# Reading a nanobody interface with an ArnR1-like protein

The starting design is a 118-residue nanobody modelled against an ArnR1-like winged helix-turn-helix domain-containing protein from Bacillota.

Target sequence: MLLPSRMAVLNQMYDEKTVNVDSVMDALRADYGNEKQFNSKMYLDHLLALEANGLVEMSSYNLDEKDNLVMHYAITEDGRHTVDKYVDQKYRRN

Starting nanobody: ELQLVESGGGLVQAGGSLTVSCAASGFTISTYLMHWSRQAPGKERELVATIYGNLPPHYADTVKGRFTISRDNAKNTLYLQMNSLKPEDTAMYYCARRDLYDSQKMYWGQGTQVTVSG

Co-folded model of the target and the binder:
Amino acid sequence: MLLPSRMAVLNQMYDEKTVNVDSVMDALRADYGNEKQFNSKMYLDHLLALEANGLVEMSSYNLDEKDNLVMHYAITEDGRHTVDKYVDQKYRRN
Amino acid sequence: ELQLVESGGGLVQAGGSLTVSCAASGFTISTYLMHWSRQAPGKERELVATIYGNLPPHYADTVKGRFTISRDNAKNTLYLQMNSLKPEDTAMYYCARRDLYDSQKMYWGQGTQVTVSG
């Protein structure tokens, strides 16, 4: 059984990876790519919610070649603790 | 209760300078990603500048080196200092904040008009 997608995002970030929407979606595409909600809006919404709850933080941001905002996130200590407490360890290592 | 109120717009000669302000209430601007955007007549709204936390601000290429975004956390107020103004900078200038949970939802002020004459 797959993790809920928001928790899958947090779990993906556990090992000090910095992610943006595109990179986290690429990492989760094999397991989540066929879901209706596998799109940039929903995955940015996941990162915003995780940040609002203190589980990730924006570490940098830049404008791409078309002046679109790209935000980069890293997991916080509270985020790591949440993964440790609620996520089966085999999901983190797969 | 969330409000963003822009002020300081006006008519300025090309090459001049102007500062616009955005007074925020109902939330603390220092904890959010804050934006200035602009919309010229008949054009789409475009992102101009962004500020967040202690991270360096970012600017659209069209304003880089001429515009400076800043904030005064004690006054809960966002600023855009505009130097070397050009007629193409003529637009309604809006301050904005993203929603906490819906990445496509933005909260906008009513805007302040900046008109640059040659």

The nanobody's CDR2 lies along a target strand, making backbone hydrogen bonds to target Y61. L33 in CDR1 meets target M58, L69 and M71, while CDR3 reaches the helical surface around target D45. Numbering runs sequentially along each chain and follows no antibody scheme.

All structures and binding outcomes here are computational estimates, and none has been measured. Each variant is compared with its parent, the best design up to that point.

## Variant 1

Q: Binder L33 rests against target M58, L69 and M71, and Y59 in CDR2 grazes target L63. What do L33→F and Y59→I do together?

A: Predicted binding is greatly improved, and this variant becomes the parent. F33 keeps leucine's partners and adds target Y61, while I59 makes no lasting contact. Elsewhere, binder R98 gains a hydrogen bond to the target D67 backbone, and binder Y52 loses one to target E51. The aromatic ring probably fills the hydrophobic patch more fully, though this pair alone cannot assign the credit.

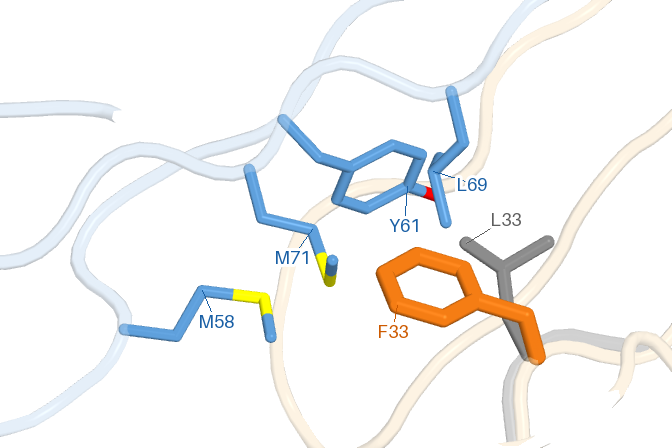
L33→F beside target M58, Y61, L69 and M71, with the old binder laid onto the new pose, the old side chain gray, the new one orange and target residues blue. The close-ups each come from a single predicted structure, whose polar contacts are dashed; some don't hold up in repeat predictions, and the text doesn't count them.

## Variant 2

Q: Binder F33 touches target M58, Y61, L69 and M71. How does F33→W fare?

A: It is predicted to bind much worse, so F33 stays. Tryptophan touches the same residues, and binder L55 loses target S59. These contacts hardly explain so large a drop, but the bigger ring may fit the patch awkwardly.

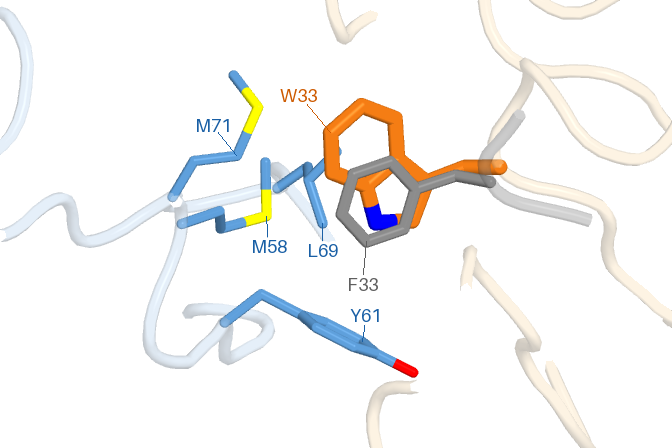
F33→W among target M58, Y61, L69 and M71.

## Variant 3

Q: Binder F33 covers that same patch, and Y101 in CDR3 lies against target D45 and L48. What follows from F33→W with Y101→H?

A: The pair is computed to be strongly unfavorable and is dropped. The binder cannot be placed reliably, so its new contacts are unknown. Tryptophan alone already carries a large predicted cost, which leaves histidine's effect unclear.

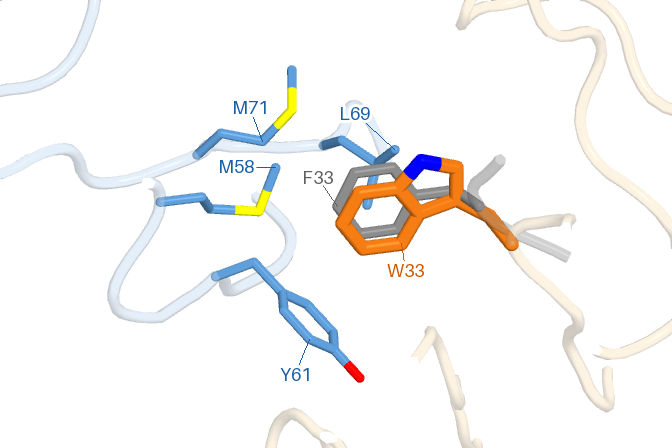
F33→W in this variant, with target M58, Y61, L69 and M71.

## Variant 4

Q: Binder P56 in CDR2 makes a backbone hydrogen bond to target Y61, and binder Y101 contacts target D45 and L48. What is the effect of P56→M and Y101→R?

A: The variant is predicted to bind better, and both substitutions carry forward. M56 keeps the backbone bond, R101 forms a salt bridge with D45 while still touching L48, and binder L100 gains target M71. Arginine plausibly suits this helix because its charged tip can pair with aspartate while its aliphatic stem lies against leucine. Its contribution is not isolated here.

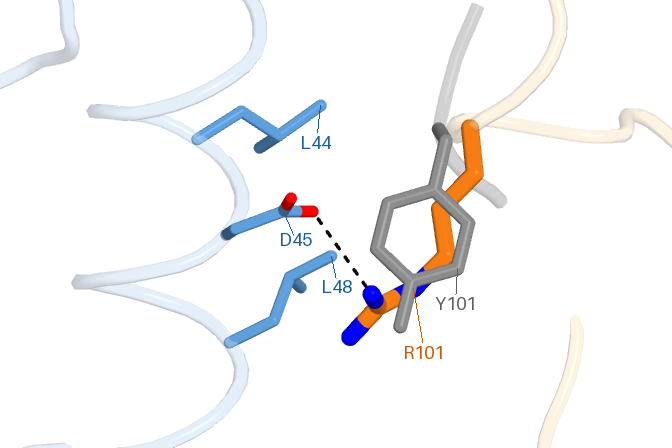
Y101→R beside target L44, D45 and L48.

## Variant 5

Q: Binder Y52 in CDR2 touches target M58, and R98 in CDR3 bonds to the target D67 backbone and leans on L69. What happens with Y52→W and R98→F?

A: Predicted binding is sharply reduced, and the parent stands. No dependable arrangement of the complex emerges. Phenylalanine lacks arginine's hydrogen-bonding side chain, and tryptophan may crowd the strand, so either could be responsible.

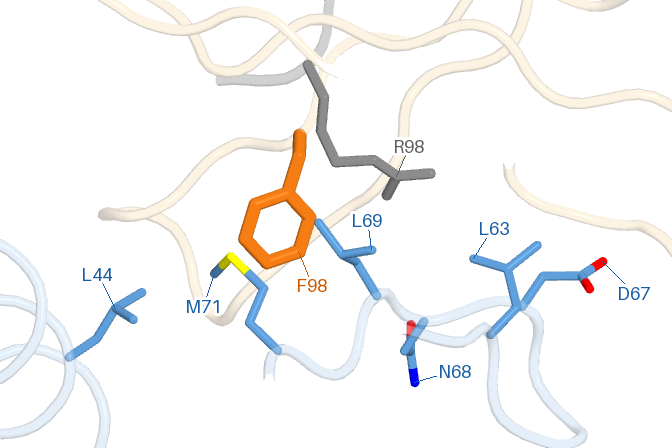
R98→F near target L63, D67, N68 and L69.

## Variant 6

Q: Binder Y52 meets target M58, and L100 in CDR3 meets target M71. How do Y52→N and L100→Y affect the complex?

A: They are predicted to destabilize it greatly, and neither is kept. The binder sits differently, with N52 lacking a stable contact and Y100 only brushing target A52. Losing the ring at 52, adding bulk at 100, or both may undermine the parent's arrangement.

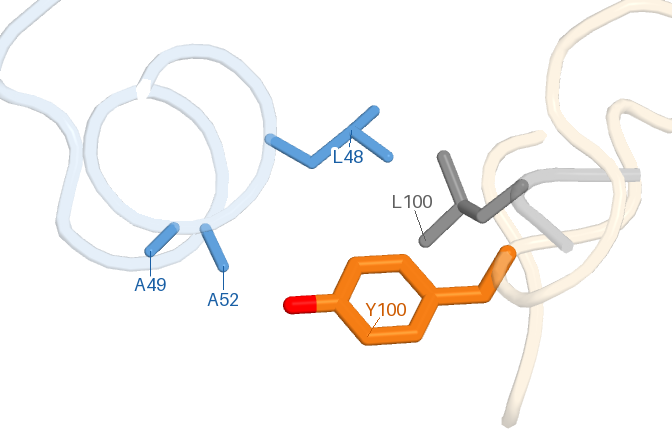
L100→Y near target L48, A49 and A52, with the old binder laid onto the new pose.

## Variant 7

Q: Binder L100 lies against target M71. What does L100→I do on its own?

A: It is expected to help, and the variant becomes the parent. I100 still contacts M71, so the contacts do not explain the gain. Isoleucine branches closer to the backbone, which might steady the loop or give a closer fit at the same size.

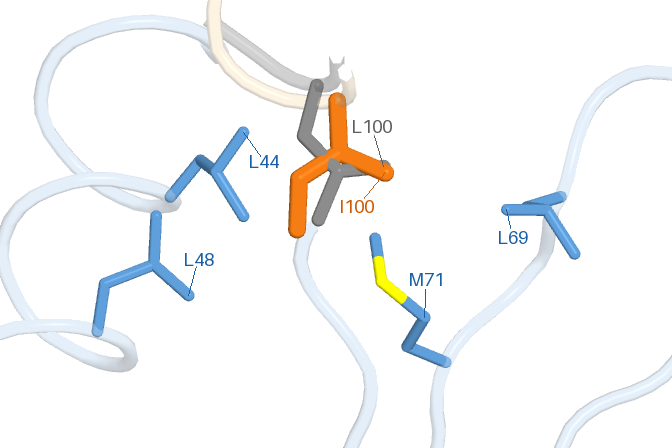
L100→I among target L44, L48, L69 and M71.

## Variant 8

Q: Binder I51 in CDR2 makes only glancing contact with target Y61. How does I51→L compare?

A: Predicted binding is essentially unchanged, and the parent keeps I51. L51 is just as marginal to the interface, and framework L47 loses its contact with target L63. A position this lightly engaged probably accepts either isomer.

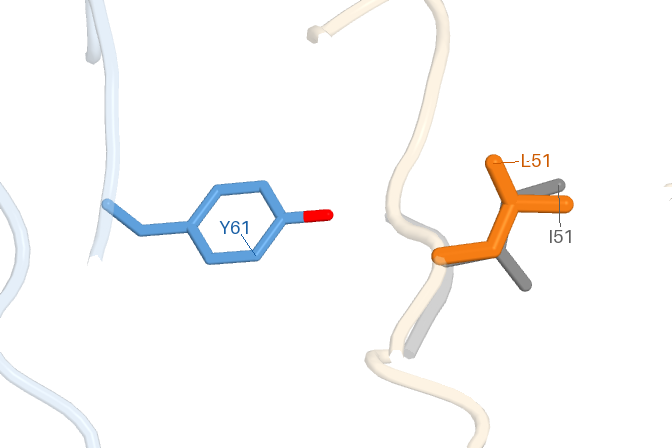
I51→L next to target Y61.

## Variant 9

Q: Binder F33 spans target M58, Y61, L69 and M71. What comes of F33→I?

A: The variant is predicted to bind much worse and is set aside. I33 reaches only L69, and binder Q104 loses its contacts with target N68 and L69. A short, β-branched side chain seems unable to cover the patch, even though it is hydrophobic.

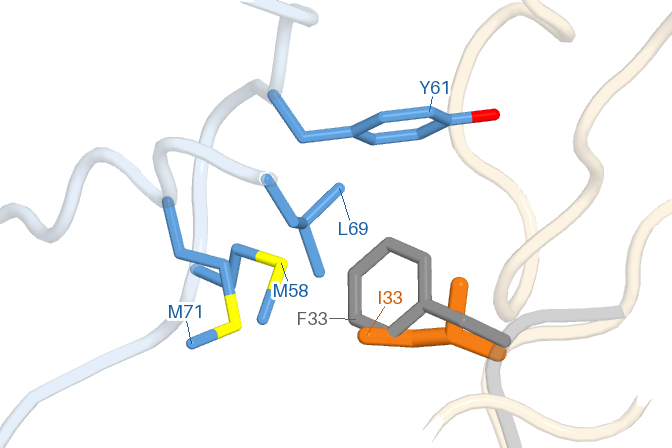
F33→I facing target M58, Y61, L69 and M71.

## Variant 10

Q: Binder I100 touches target M71. What is expected of I100→P?

A: It is expected to hurt, so I100 remains. Proline only skims target L44, L48 and M71, and binder Q104 again loses target N68 and L69. Proline's ring restricts the backbone and offers less reach, which probably loosens the packing of CDR3.

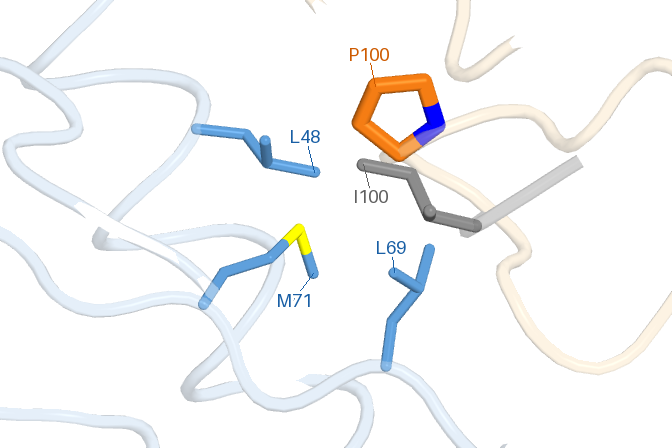
I100→P near target L48, L69 and M71.

## Variant 11

Q: Binder L55 in CDR2 lies along target M58, S59, S60 and Y61. Q104 in CDR3 touches target N68 and L69 and bonds to the L69 backbone. How do L55→W and Q104→V fare?

A: Predicted binding is greatly reduced, and the parent is retained. W55 loses Y61, V104 has only faint contact with N68, and binder H58 loses target L63. Tryptophan may be too bulky to lie neatly along the strand, though valine could share the blame.

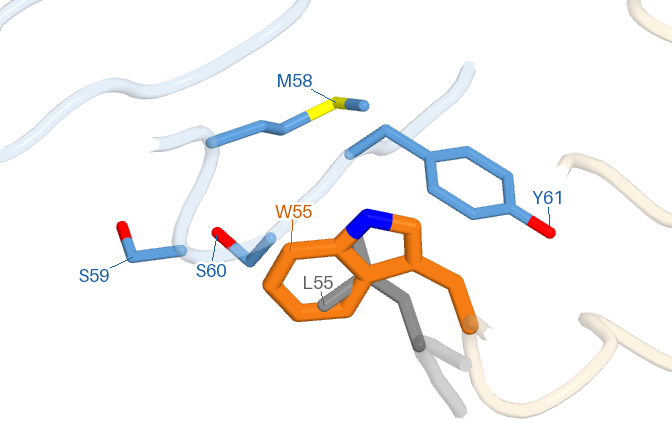
L55→W along target M58, S59, S60 and Y61.

## Variant 12

Q: Binder F33 contacts target M58, Y61, L69 and M71. What happens when F33→L restores the starting residue?

A: The substitution is computed to be highly unfavorable and is not kept. The modelled placement is too uncertain for contacts to be read. Because only position 33 changes, this supports the inference that phenylalanine drives the gain in variant 1.

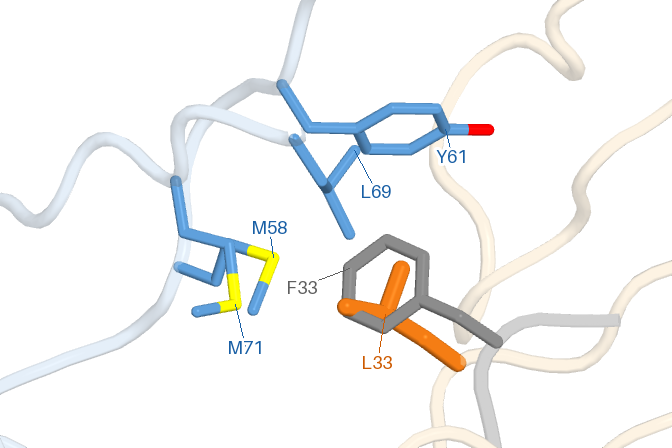
F33→L with target M58, Y61, L69 and M71.

## Variant 13

Q: Binder F33 occupies the patch around target Y61, while binder R98 bonds to the target D67 backbone and touches L69. What do F33→M and R98→Y do?

A: The pair is predicted to destabilize the complex severely, leaving the parent in place. The binder shifts, with M33 keeping phenylalanine's partners and Y98 holding L69 but losing the hydrogen bond. Among other changes, binder R101 leaves target L48. The missing bond or the exchange of a rigid ring for a flexible chain could account for the loss.

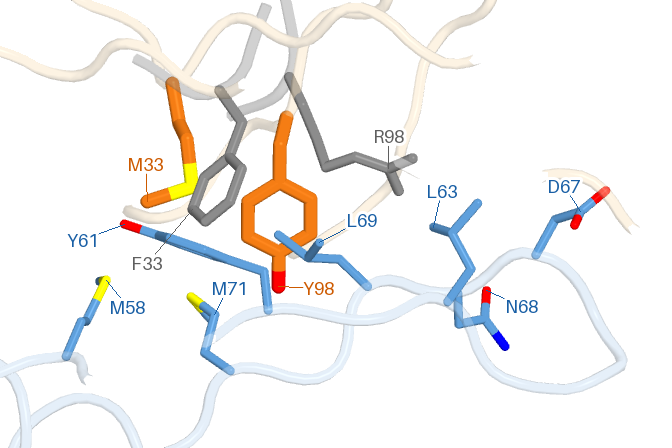
F33→M and R98→Y with target residues including M58, Y61, D67, L69 and M71.

## Variant 14

Q: Binder M56 makes a backbone hydrogen bond to target Y61, and binder Q104 engages target N68 and L69. What results from M56→P with Q104→G?

A: Predicted binding is about the same, and the parent stays. P56 preserves the backbone bond, while G104 has no persistent contact. Unless the effects cancel, neither parent side chain contributes much, despite glutamine's contacts. That points to R101 as the likelier source of the gain in variant 4.

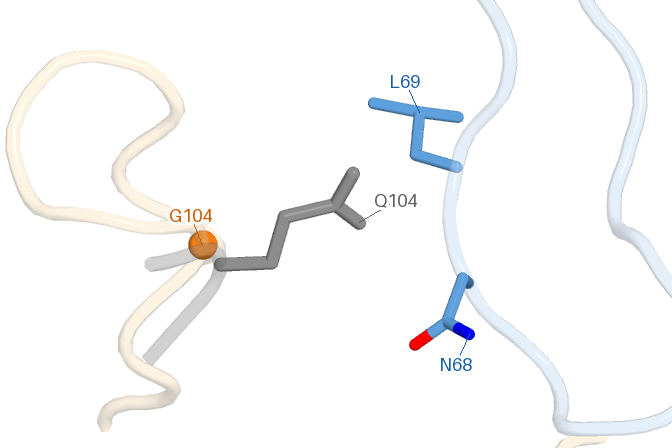
Q104→G beside target N68 and L69.

## Variant 15

Q: In this parent, binder Y52 touches target M58 and Y61, and binder I100 touches target M71. How do Y52→L and I100→F perform?

A: They are expected to hurt considerably and are dropped. No trustworthy binding geometry is found. Leucine may not replace tyrosine's flat surface, and phenylalanine may be too large at 100, but the effects cannot be separated.

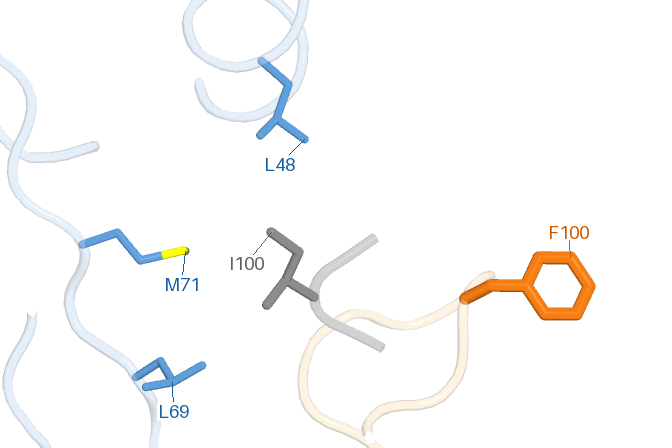
I100→F near target L48, L69 and M71, with the variant laid onto the parent's pose.

## Variant 16

Q: Binder L55 follows the target strand from M58 to Y61, and binder I100 meets target M71. What about L55→S with I100→F?

A: This variant is predicted to bind far worse, so the parent holds. Its position on the target is unresolved. Serine offers much less nonpolar surface than leucine, which may matter along the strand. An aromatic residue at 100 is again suspect, though it is not tested alone.

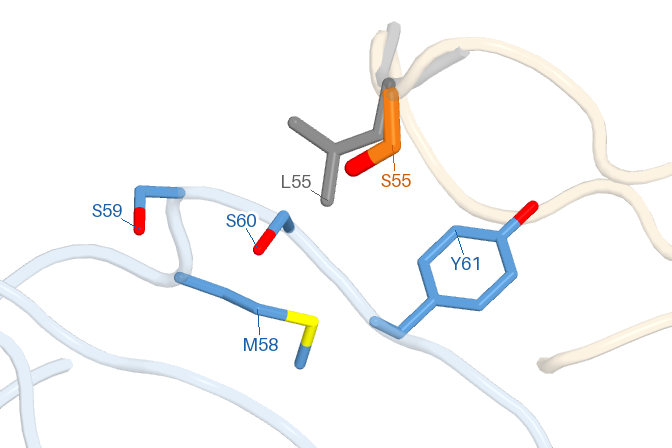
L55→S by target M58, S59, S60 and Y61, with the variant laid onto the parent's pose.

## Variant 17

Q: Binder L55 contacts target M58 through Y61, and binder Q104 contacts target N68 and L69. What do L55→I and Q104→I change?

A: Predicted binding is reduced, and neither is carried forward. I55 keeps leucine's partners, while I104 just grazes N68. Binder Y52 gains a backbone hydrogen bond to target Y61, and binder H58 gains target N62. Since glycine appears tolerated at 104, the cost may come from β-branching at either position more than from losing glutamine's contacts.

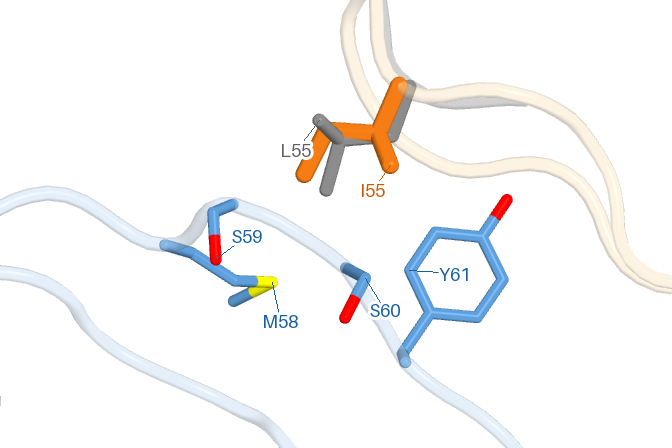
L55→I along target M58, S59, S60 and Y61.

## The resulting design

The best design is variant 7, which carries L33→F, Y59→I, P56→M, Y101→R and L100→I. It is predicted to bind much better than the start, and its interface is modelled with confidence.

Final nanobody: ELQLVESGGGLVQAGGSLTVSCAASGFTISTYFMHWSRQAPGKERELVATIYGNLMPHIADTVKGRFTISRDNAKNTLYLQMNSLKPEDTAMYYCARRDIRDSQKMYWGQGTQVTVSG

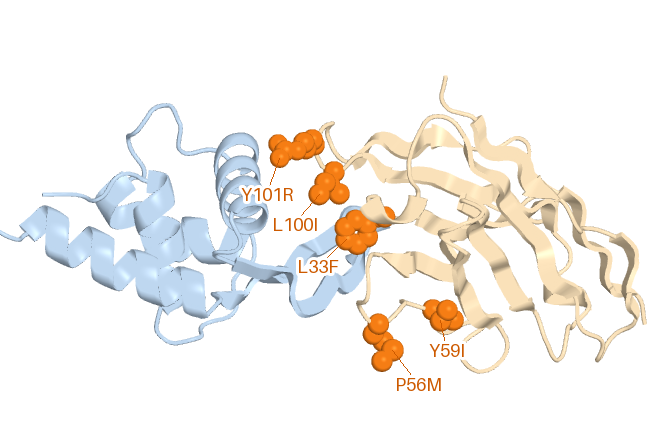
The whole final complex, with the target pale blue, the binder pale orange and side chains that differ from the start as orange spheres.

## What this target wants

The predictions most clearly favor phenylalanine at binder position 33, covering target M58, Y61, L69 and M71. In CDR3 they favor isoleucine at 100 against target M71 and, less directly, arginine at 101 opposite target D45.

They also favor keeping binder Y52 and L55 as hydrophobic cover for the target strand, and binder R98 as a hydrogen-bond donor to the target D67 backbone, although this evidence comes from paired substitutions. Binder positions 50 and 56 supply backbone hydrogen bonds to target Y61. There appears to be some freedom for leucine at 51, proline at 56 and glycine at 104.

The predictions argue against tryptophan, leucine or isoleucine at 33 and proline at 100. With less certainty, they also disfavor aromatic residues at 98 or 100 and β-branched ones at 104. Hydrophobicity alone does not seem enough for this surface, which in the models rewards side chains of a particular size and shape.